# Nanobody edits against a putative Variovorax lipoprotein

The target is a putative periplasmic or secreted lipoprotein from unclassified Variovorax; the sequence may be one domain of it.

Target sequence: MNPDIQLRHDVFAQLNWDPAVNACDVDVRVTNGVVTLVGRVADEAQRAAAERAARRTEGLTTLLNGLTVRPAAVIAR

Starting nanobody, numbered sequentially along the chain: QVQLVESGGGLVQAGGSLRLSCTASGRTVSDFPMAWFRQAPGKEREFLATVMGSSGRTYYMDSVKGRFTISRDKGKNTVYLQMDSLKPEDTAVYYCTALEIYPGPKFYWGQGTQVTVSS

Predicted starting complex, target first:
Amino acid sequence: MNPDIQLRHDVFAQLNWDPAVNACDVDVRVTNGVVTLVGRVADEAQRAAAERAARRTEGLTTLLNGLTVRPAAVIAR
Amino acid sequence: QVQLVESGGGLVQAGGSLRLSCTASGRTVSDFPMAWFRQAPGKEREFLATVMGSSGRTYYMDSVKGRFTISRDKGKNTVYLQMDSLKPEDTAVYYCTALEIYPGPKFYWGQGTQVTVSS
């Protein structure tokens, strides 16, 4: 398997295993070993949690956190 | 379609050991990342450990690191959780899960196996 594809899969698994992370609108890009998180999360706590989960991946050396924070939807409003 | 069945749960005294098994059927999952979770009554489901797909790399949460070991036998389509130095706080239903990353993320969950650790 291409090393970039393998790294992408491993990072994606870490994001999806972590119950503190909602990875619904998060994608992972890997080019020449550089991992970039792209997409939208609910708040800064989620953005930080996604980065921590991604950094658990063995073999990850460079991570760019490109996640943006979207306005949170208010339930029952 | 993938079905996961956990086994090996039971009652054990604190300080003891237990080995859980999780066998997949329907399709081979040898390249899927697999993980163990647990859920105690009244608590949220807790991620414990994972073994990655083709890389085979493992990761453990701090609460179980050094006590639990995840492993995989690809030939048997089975993942294991060896649990040593068990504590009453480890009492929970333990769940096995597999993640199919493509064409889009899909989780397969087992029905769980009860582990009870007495003091």

Every structure and every outcome on this page was computed, not measured, so the effects are plausible predictions that nobody has verified.

1. The first mutant carried three edits in CDR3: isoleucine 101 to glycine, proline 105 to glycine and phenylalanine 107 to arginine. In the starting nanobody, Ile101 lay against target His9 and Phe12, Pro105 against Phe12, and Phe107 against Asn16 and Trp17. Predicted binding by this variant trailed that of the starting design, which remained the current lead. The model gave no reliable placement, so no new contacts could be read. A likely reason is that the two glycines removed nonpolar side chains that had met Phe12.

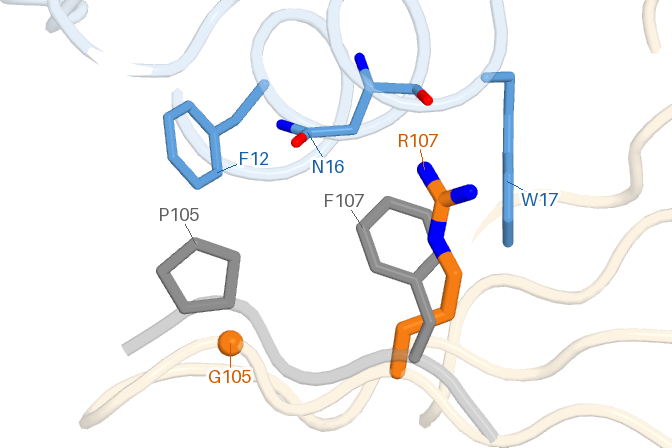
Phenylalanine 107 to arginine and proline 105 to glycine, laid onto the earlier design's pose, near target Phe12, Asn16 and Trp17; old side chains are gray, new ones orange and target residues blue. Each close-up shows one of several predicted models, with close polar atoms joined by dashes; only those that persist from model to model count as bonds in the text.

2. The next mutant changed CDR2: arginine 57 to leucine and tyrosine 59 to histidine. Arg57 had hydrogen-bonded to the backbone of target Glu58 and rested on that residue; Tyr59 had hydrogen-bonded to target Arg56 and covered it. QC pass | mut arginine 57 to leucine, tyrosine 59 to histidine | predicted affinity flag: DOWN. The current lead was kept. The binding position was again uncertain. Histidine is smaller and more polar than tyrosine, so it may have covered Arg56 less well, though the two edits were not separated.

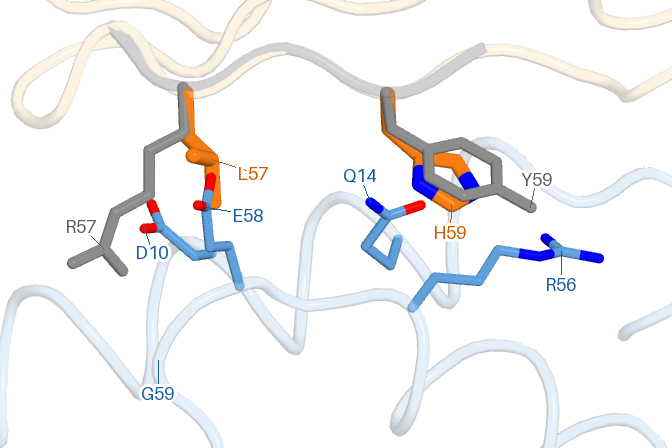
Arginine 57 to leucine and tyrosine 59 to histidine, laid onto the earlier design's pose, with target Asp10, Gln14, Arg56, Glu58 and Gly59.

3. This mutant combined arginine 57 to asparagine in CDR2 with leucine 99 to methionine in CDR3. Arg57 made the Glu58 contacts described above, while Leu99 sat against target Ala13, Asn16 and Trp17. Entry type: variant. Change: arginine 57 to asparagine, leucine 99 to methionine. Verdict: predicted to be strongly stabilizing for binding. Both edits were carried forward. Asn57 still touched Glu58 but without the hydrogen bond, Met99 added Phe12 to its contacts, and the binder's Tyr59 gained Gln14. Methionine's longer nonpolar side chain may have helped by reaching Phe12, but the pair cannot be credited separately.

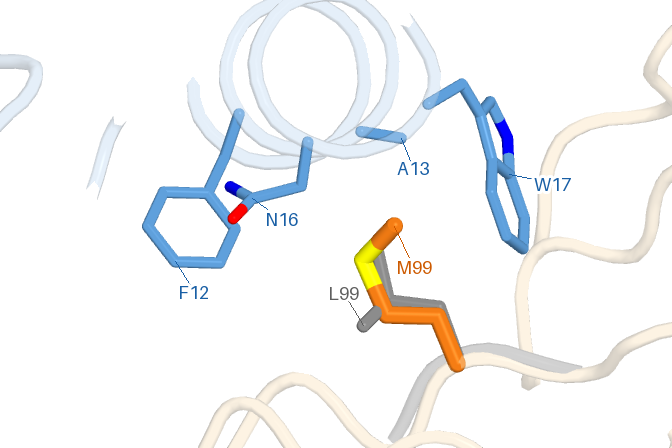
Leucine 99 to methionine, with target Phe12, Ala13, Asn16 and Trp17.

4. Asparagine 57 to arginine was tried with proline 105 to glycine. In the current lead, Asn57 rested on target Glu58 and Pro105 on Phe12. What the pair produced, where the target is concerned, was much weaker predicted binding, and the lead was unchanged. No dependable contacts were modelled for either new residue. Glycine 105 has no side chain to offer Phe12, which is a possible cause; the share due to Arg57 is unknown.

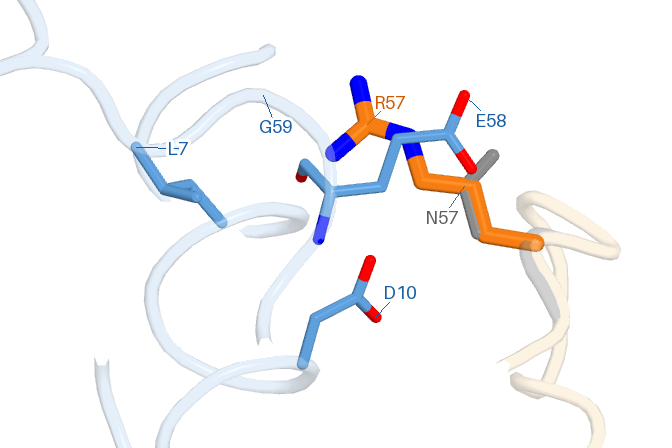
Asparagine 57 to arginine, laid onto the earlier design's pose, with target Leu7, Asp10, Glu58 and Gly59.

5. Valine 29 to isoleucine in CDR1 was paired with methionine 99 to leucine. Val29 had no steady target contact; Met99 touched Phe12, Ala13, Asn16 and Trp17. The predicted affinity of this variant, set against the current lead, came out behind, and neither edit was kept. Ile29 still made no steady contact, while Leu99 kept only Ala13 and Trp17. The shorter reach of leucine probably mattered in this background.

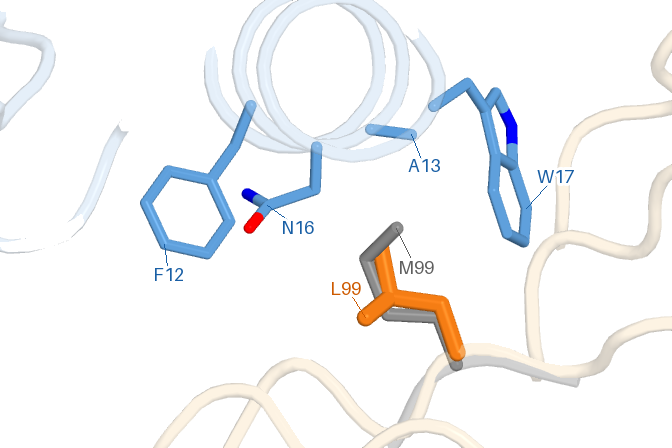
Methionine 99 to leucine, with target Phe12, Ala13, Asn16 and Trp17.

6. Another mutant held asparagine 57 to histidine and proline 105 to glutamine. The residues replaced had touched target Glu58 and Phe12, respectively. The variant was predicted to lose a large amount of affinity, and the current lead stood. Its pose was too uncertain to give new contacts. Glutamine is more polar than proline and may suit the nonpolar ring of Phe12 less, although His57 could equally have contributed.

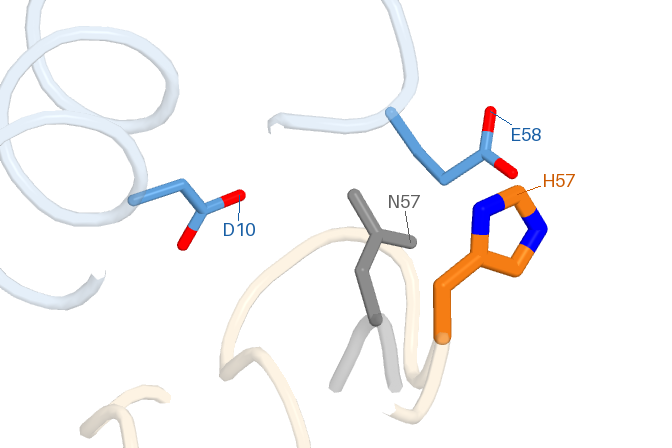
Asparagine 57 to histidine, with target Asp10 and Glu58.

7. Three edits came together here: serine 54 to glutamine in CDR2, and isoleucine 101 to leucine and tyrosine 102 to phenylalanine in CDR3. Ser54 had touched target Met1, Ile101 had met His9 and Phe12, and Tyr102 had no steady contact. Predicted binding by this variant surpassed that of the current lead, and all three edits were carried forward. Gln54 kept Met1, Leu101 added Ala13, and Phe102 now lay against His9. Elsewhere, Pro105 gained Asn16 and Met99 lost Phe12. The added nonpolar contact in CDR3 is the likeliest reason, with no single edit isolated.

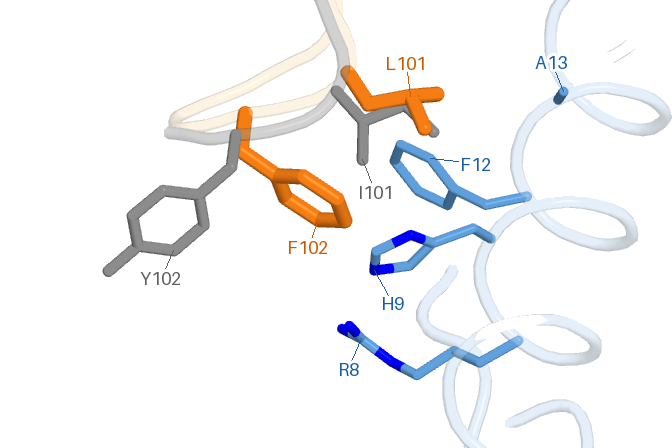
Isoleucine 101 to leucine and tyrosine 102 to phenylalanine, with target Arg8, His9, Phe12 and Ala13.

8. Methionine 34 to valine in CDR1 was joined to phenylalanine 107 to threonine in CDR3. Met34 only grazed target Trp17, whereas Phe107 pressed on both Asn16 and Trp17. QC pass | mut methionine 34 to valine, phenylalanine 107 to threonine | predicted affinity flag: DOWN, by a wide margin. The current lead was retained. No trustworthy pose was found. Threonine is smaller than phenylalanine and lacks its aromatic ring, so poorer cover of Trp17 is a reasonable inference.

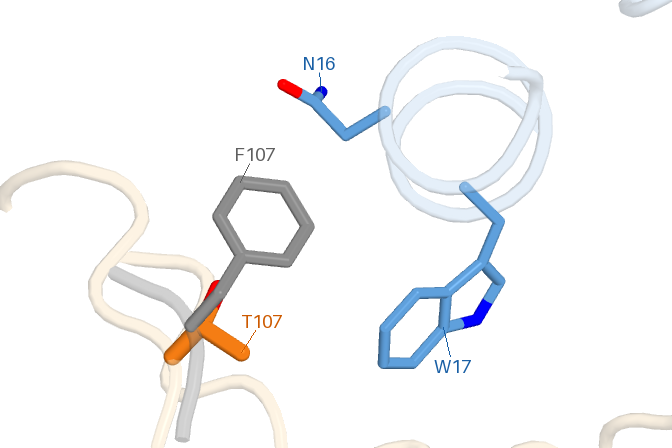
Phenylalanine 107 to threonine, with target Asn16 and Trp17.

9. This mutant had methionine 34 to phenylalanine and asparagine 57 to tyrosine. Met34 still made only marginal contact with Trp17; Asn57 was now modelled with a hydrogen bond to target Asp10 as well as contact with Glu58. Entry type: variant. Change: methionine 34 to phenylalanine, asparagine 57 to tyrosine. Verdict: predicted to be about neutral for binding. The edits were not adopted. Phe34 touched Trp17 no more than before, and Tyr57 kept Glu58 but lost the Asp10 bond. The binder's Phe102 gained contact with Arg8, which may have offset that loss.

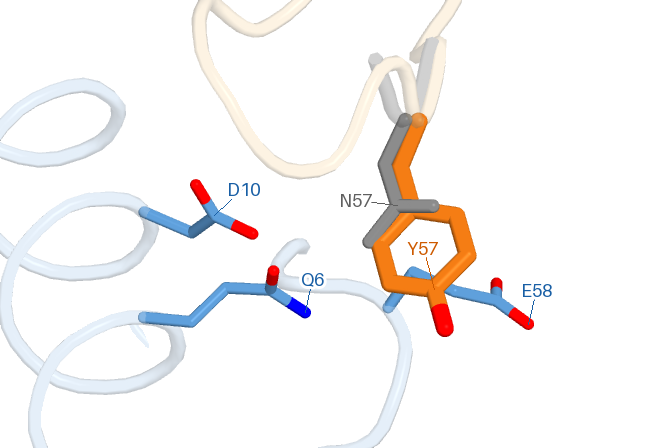
Asparagine 57 to tyrosine, with target Gln6, Asp10 and Glu58.

10. Proline 33 to leucine, tyrosine 59 to aspartate and phenylalanine 107 to histidine were made together. Pro33 had met target Ala13 and Trp17, Tyr59 had met Gln14 and Arg56, and Phe107 had met Asn16 and Trp17. What the trio produced, where the target is concerned, was far weaker predicted binding, so the lead did not change. The new contacts were left unresolved. Histidine's smaller, more polar ring may suit Trp17 less than phenylalanine's, but any of the three edits could be responsible.

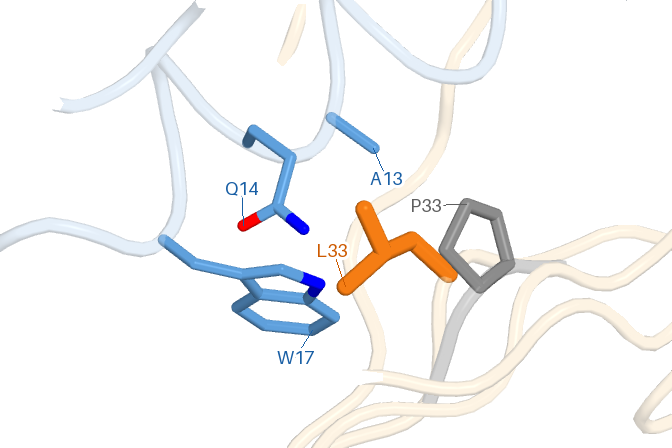
Proline 33 to leucine, laid onto the earlier design's pose, with target Ala13, Gln14 and Trp17.

11. The next three edits were threonine 50 to valine, tyrosine 59 to phenylalanine and threonine 97 to asparagine. Thr50 both hydrogen-bonded to and touched target Trp17, Tyr59 covered Gln14 and Arg56, and Thr97 also touched Trp17. The predicted affinity of this variant, set against the current lead, came out far behind, and the lead was kept. The model could not place the mutant with confidence. Valine's side chain cannot form a hydrogen bond, so losing the one to Trp17 is a plausible contributor.

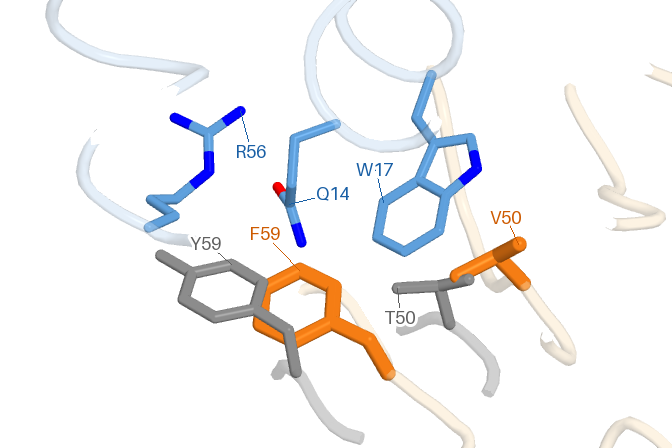
Tyrosine 59 to phenylalanine and threonine 50 to valine, with target Gln14, Trp17 and Arg56.

12. Asparagine 57 to phenylalanine was combined with phenylalanine 102 to leucine. Asn57 had bonded to target Asp10 and touched Glu58; Phe102 had rested on His9. This variant of the binder was predicted to lose much of its affinity, and neither edit was retained. No clear pose emerged. Losing the Asp10 bond is a weak explanation by itself, since tyrosine 57 lacked it and came out about even. Loss of the aromatic ring at 102 may have counted.

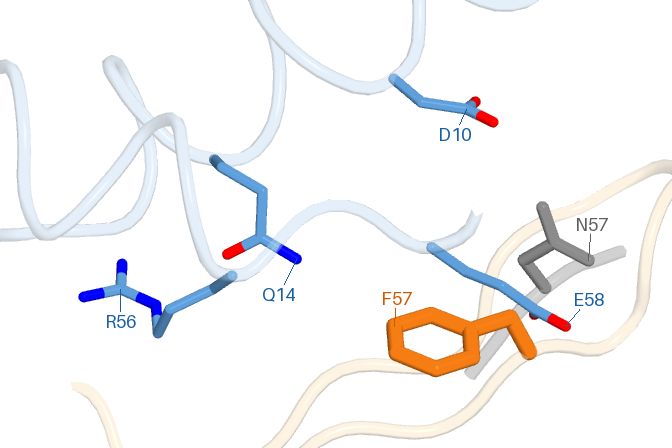
Asparagine 57 to phenylalanine, with target Asp10, Gln14, Arg56 and Glu58.

13. Methionine 52 to arginine in CDR2 accompanied proline 105 to glycine. Met52 had lain against target Asp10, Ala13 and Gln14, and Pro105 against Phe12 and Asn16. Predicted binding by this variant trailed that of the current lead by a large margin, leaving the lead in place. Neither new residue had a settled position. Arginine brings a charge to a spot beside nonpolar Ala13, a possible penalty that nearby Asp10 evidently did not offset in the prediction.

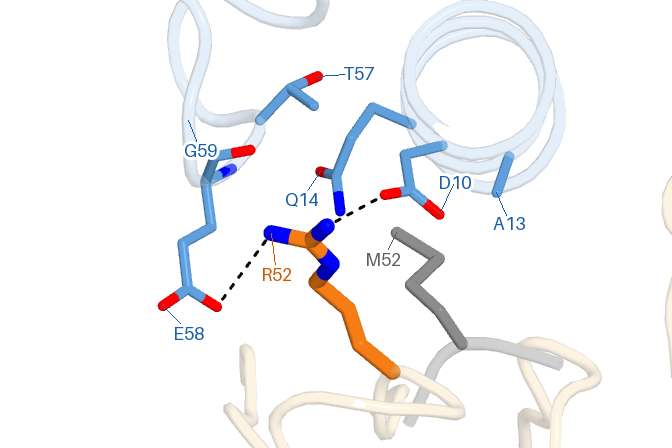
Methionine 52 to arginine, with target Asp10, Ala13, Gln14, Thr57, Glu58 and Gly59.

14. Here asparagine 57 to glutamate, tyrosine 59 to serine and methionine 99 to histidine were introduced. Asn57 had contacted target Asp10 and Glu58, Tyr59 had contacted Gln14 and Arg56, and Met99 had contacted Ala13, Asn16 and Trp17. QC pass | mut asparagine 57 to glutamate, tyrosine 59 to serine, methionine 99 to histidine | predicted affinity flag: DOWN, steeply. The lead stayed as it was. The pose was unreliable. Glutamate 57 would put a negative charge near two acidic target residues, so repulsion is a likely factor among several.

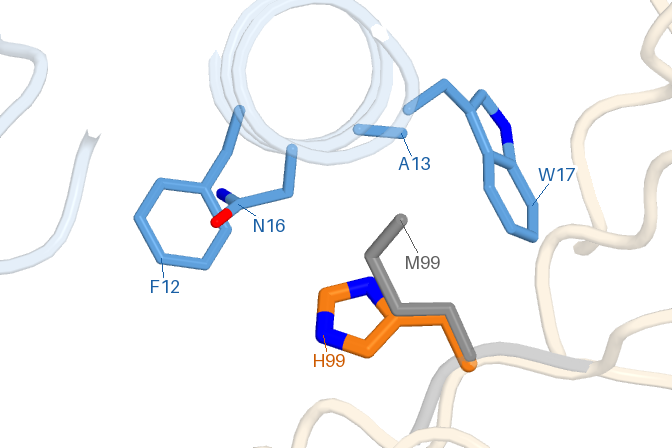
Methionine 99 to histidine, laid onto the earlier design's pose, with target Phe12, Ala13, Asn16 and Trp17.

15. Tyrosine 59 to aspartate returned, this time with leucine 101 to glutamate. Tyr59 had covered target Gln14 and Arg56; Leu101 had sat among His9, Phe12 and Ala13. Entry type: variant. Change: tyrosine 59 to aspartate, leucine 101 to glutamate. Verdict: predicted to be strongly destabilizing for binding. The current lead was kept. No firm contacts could be assigned. Glutamate probably fits poorly beside nonpolar Phe12 and Ala13.

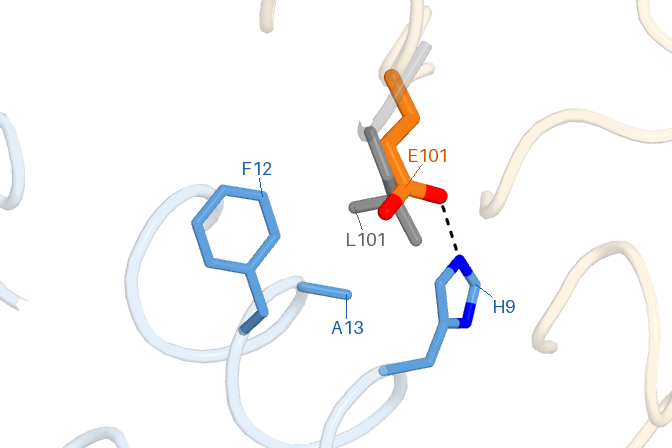
Leucine 101 to glutamate, with target His9, Phe12 and Ala13.

16. The last mutant paired tyrosine 59 to methionine with methionine 99 to leucine. Tyr59 had touched target Gln14 and Arg56, and Met99 had touched Ala13, Asn16 and Trp17. What the pair produced, where the target is concerned, was tighter predicted binding, and both edits were adopted. Met59 kept Arg56 but not Gln14, while Leu99 held all three of its partners. The binder's Phe102 gained Phe12 as Pro105 lost it. That extra aromatic contact may have helped, though the contacts do not show which edit mattered more.

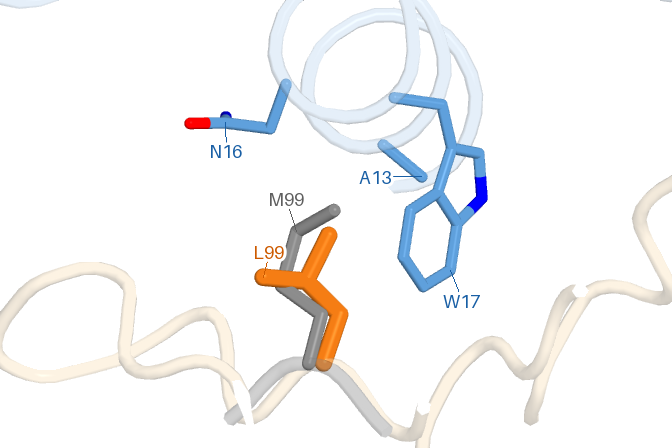
Methionine 99 to leucine, with target Ala13, Asn16 and Trp17.

The mutant from the final trial was the best overall, and its binding was predicted to be far better than the starting nanobody's. It differs from the start by glutamine 54, asparagine 57, methionine 59, leucine 101 and phenylalanine 102; position 99 is leucine again.

Final nanobody: QVQLVESGGGLVQAGGSLRLSCTASGRTVSDFPMAWFRQAPGKEREFLATVMGQSGNTMYMDSVKGRFTISRDKGKNTVYLQMDSLKPEDTAVYYCTALELFPGPKFYWGQGTQVTVSS

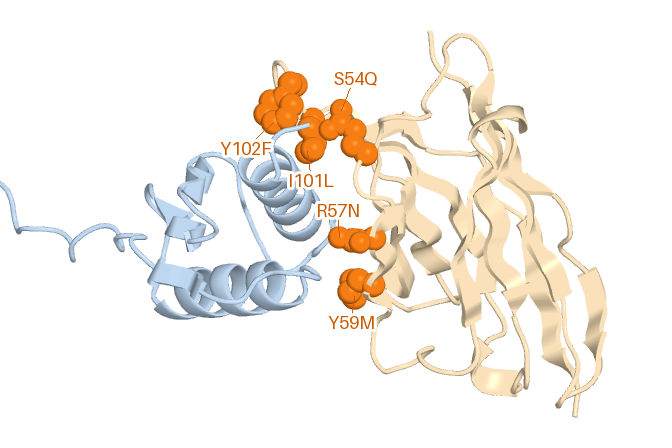
The whole final complex, with the target in pale blue, the binder in pale orange and the side chains that differ from the start as orange spheres.

## What this target wants from a binder

The predictions favor a nonpolar surface around target Trp17, built by binder Pro33, Ala35, Phe37, Phe47, Leu99 and Phe107, with Thr50 adding a hydrogen bond. Position 107 looks best as phenylalanine: arginine, threonine and histidine all appeared in losing mutants, though never alone. Position 99 accepts leucine or methionine depending on the background, while histidine there was tried only in a losing trio.

Around target His9 and Phe12, the predictions favor leucine 101 and phenylalanine 102, with proline 105 alongside. Glycine or glutamine at 105, and glycine or glutamate at 101, are best avoided, with the caution that each was tested in company.

In CDR2, methionine 52 suits the patch formed by Asp10, Ala13 and Gln14, and Ser55 is modelled with a hydrogen bond to Asp10. Position 57, near Asp10 and Glu58, favors asparagine; tyrosine looked tolerable, whereas arginine, histidine, phenylalanine and glutamate all sat in mutants that fell well behind. Over Arg56, methionine 59 is favored. Aspartate there lost twice despite its opposite charge, so covering Arg56 with a larger nonpolar side chain seems a safer choice than seeking a charge pair.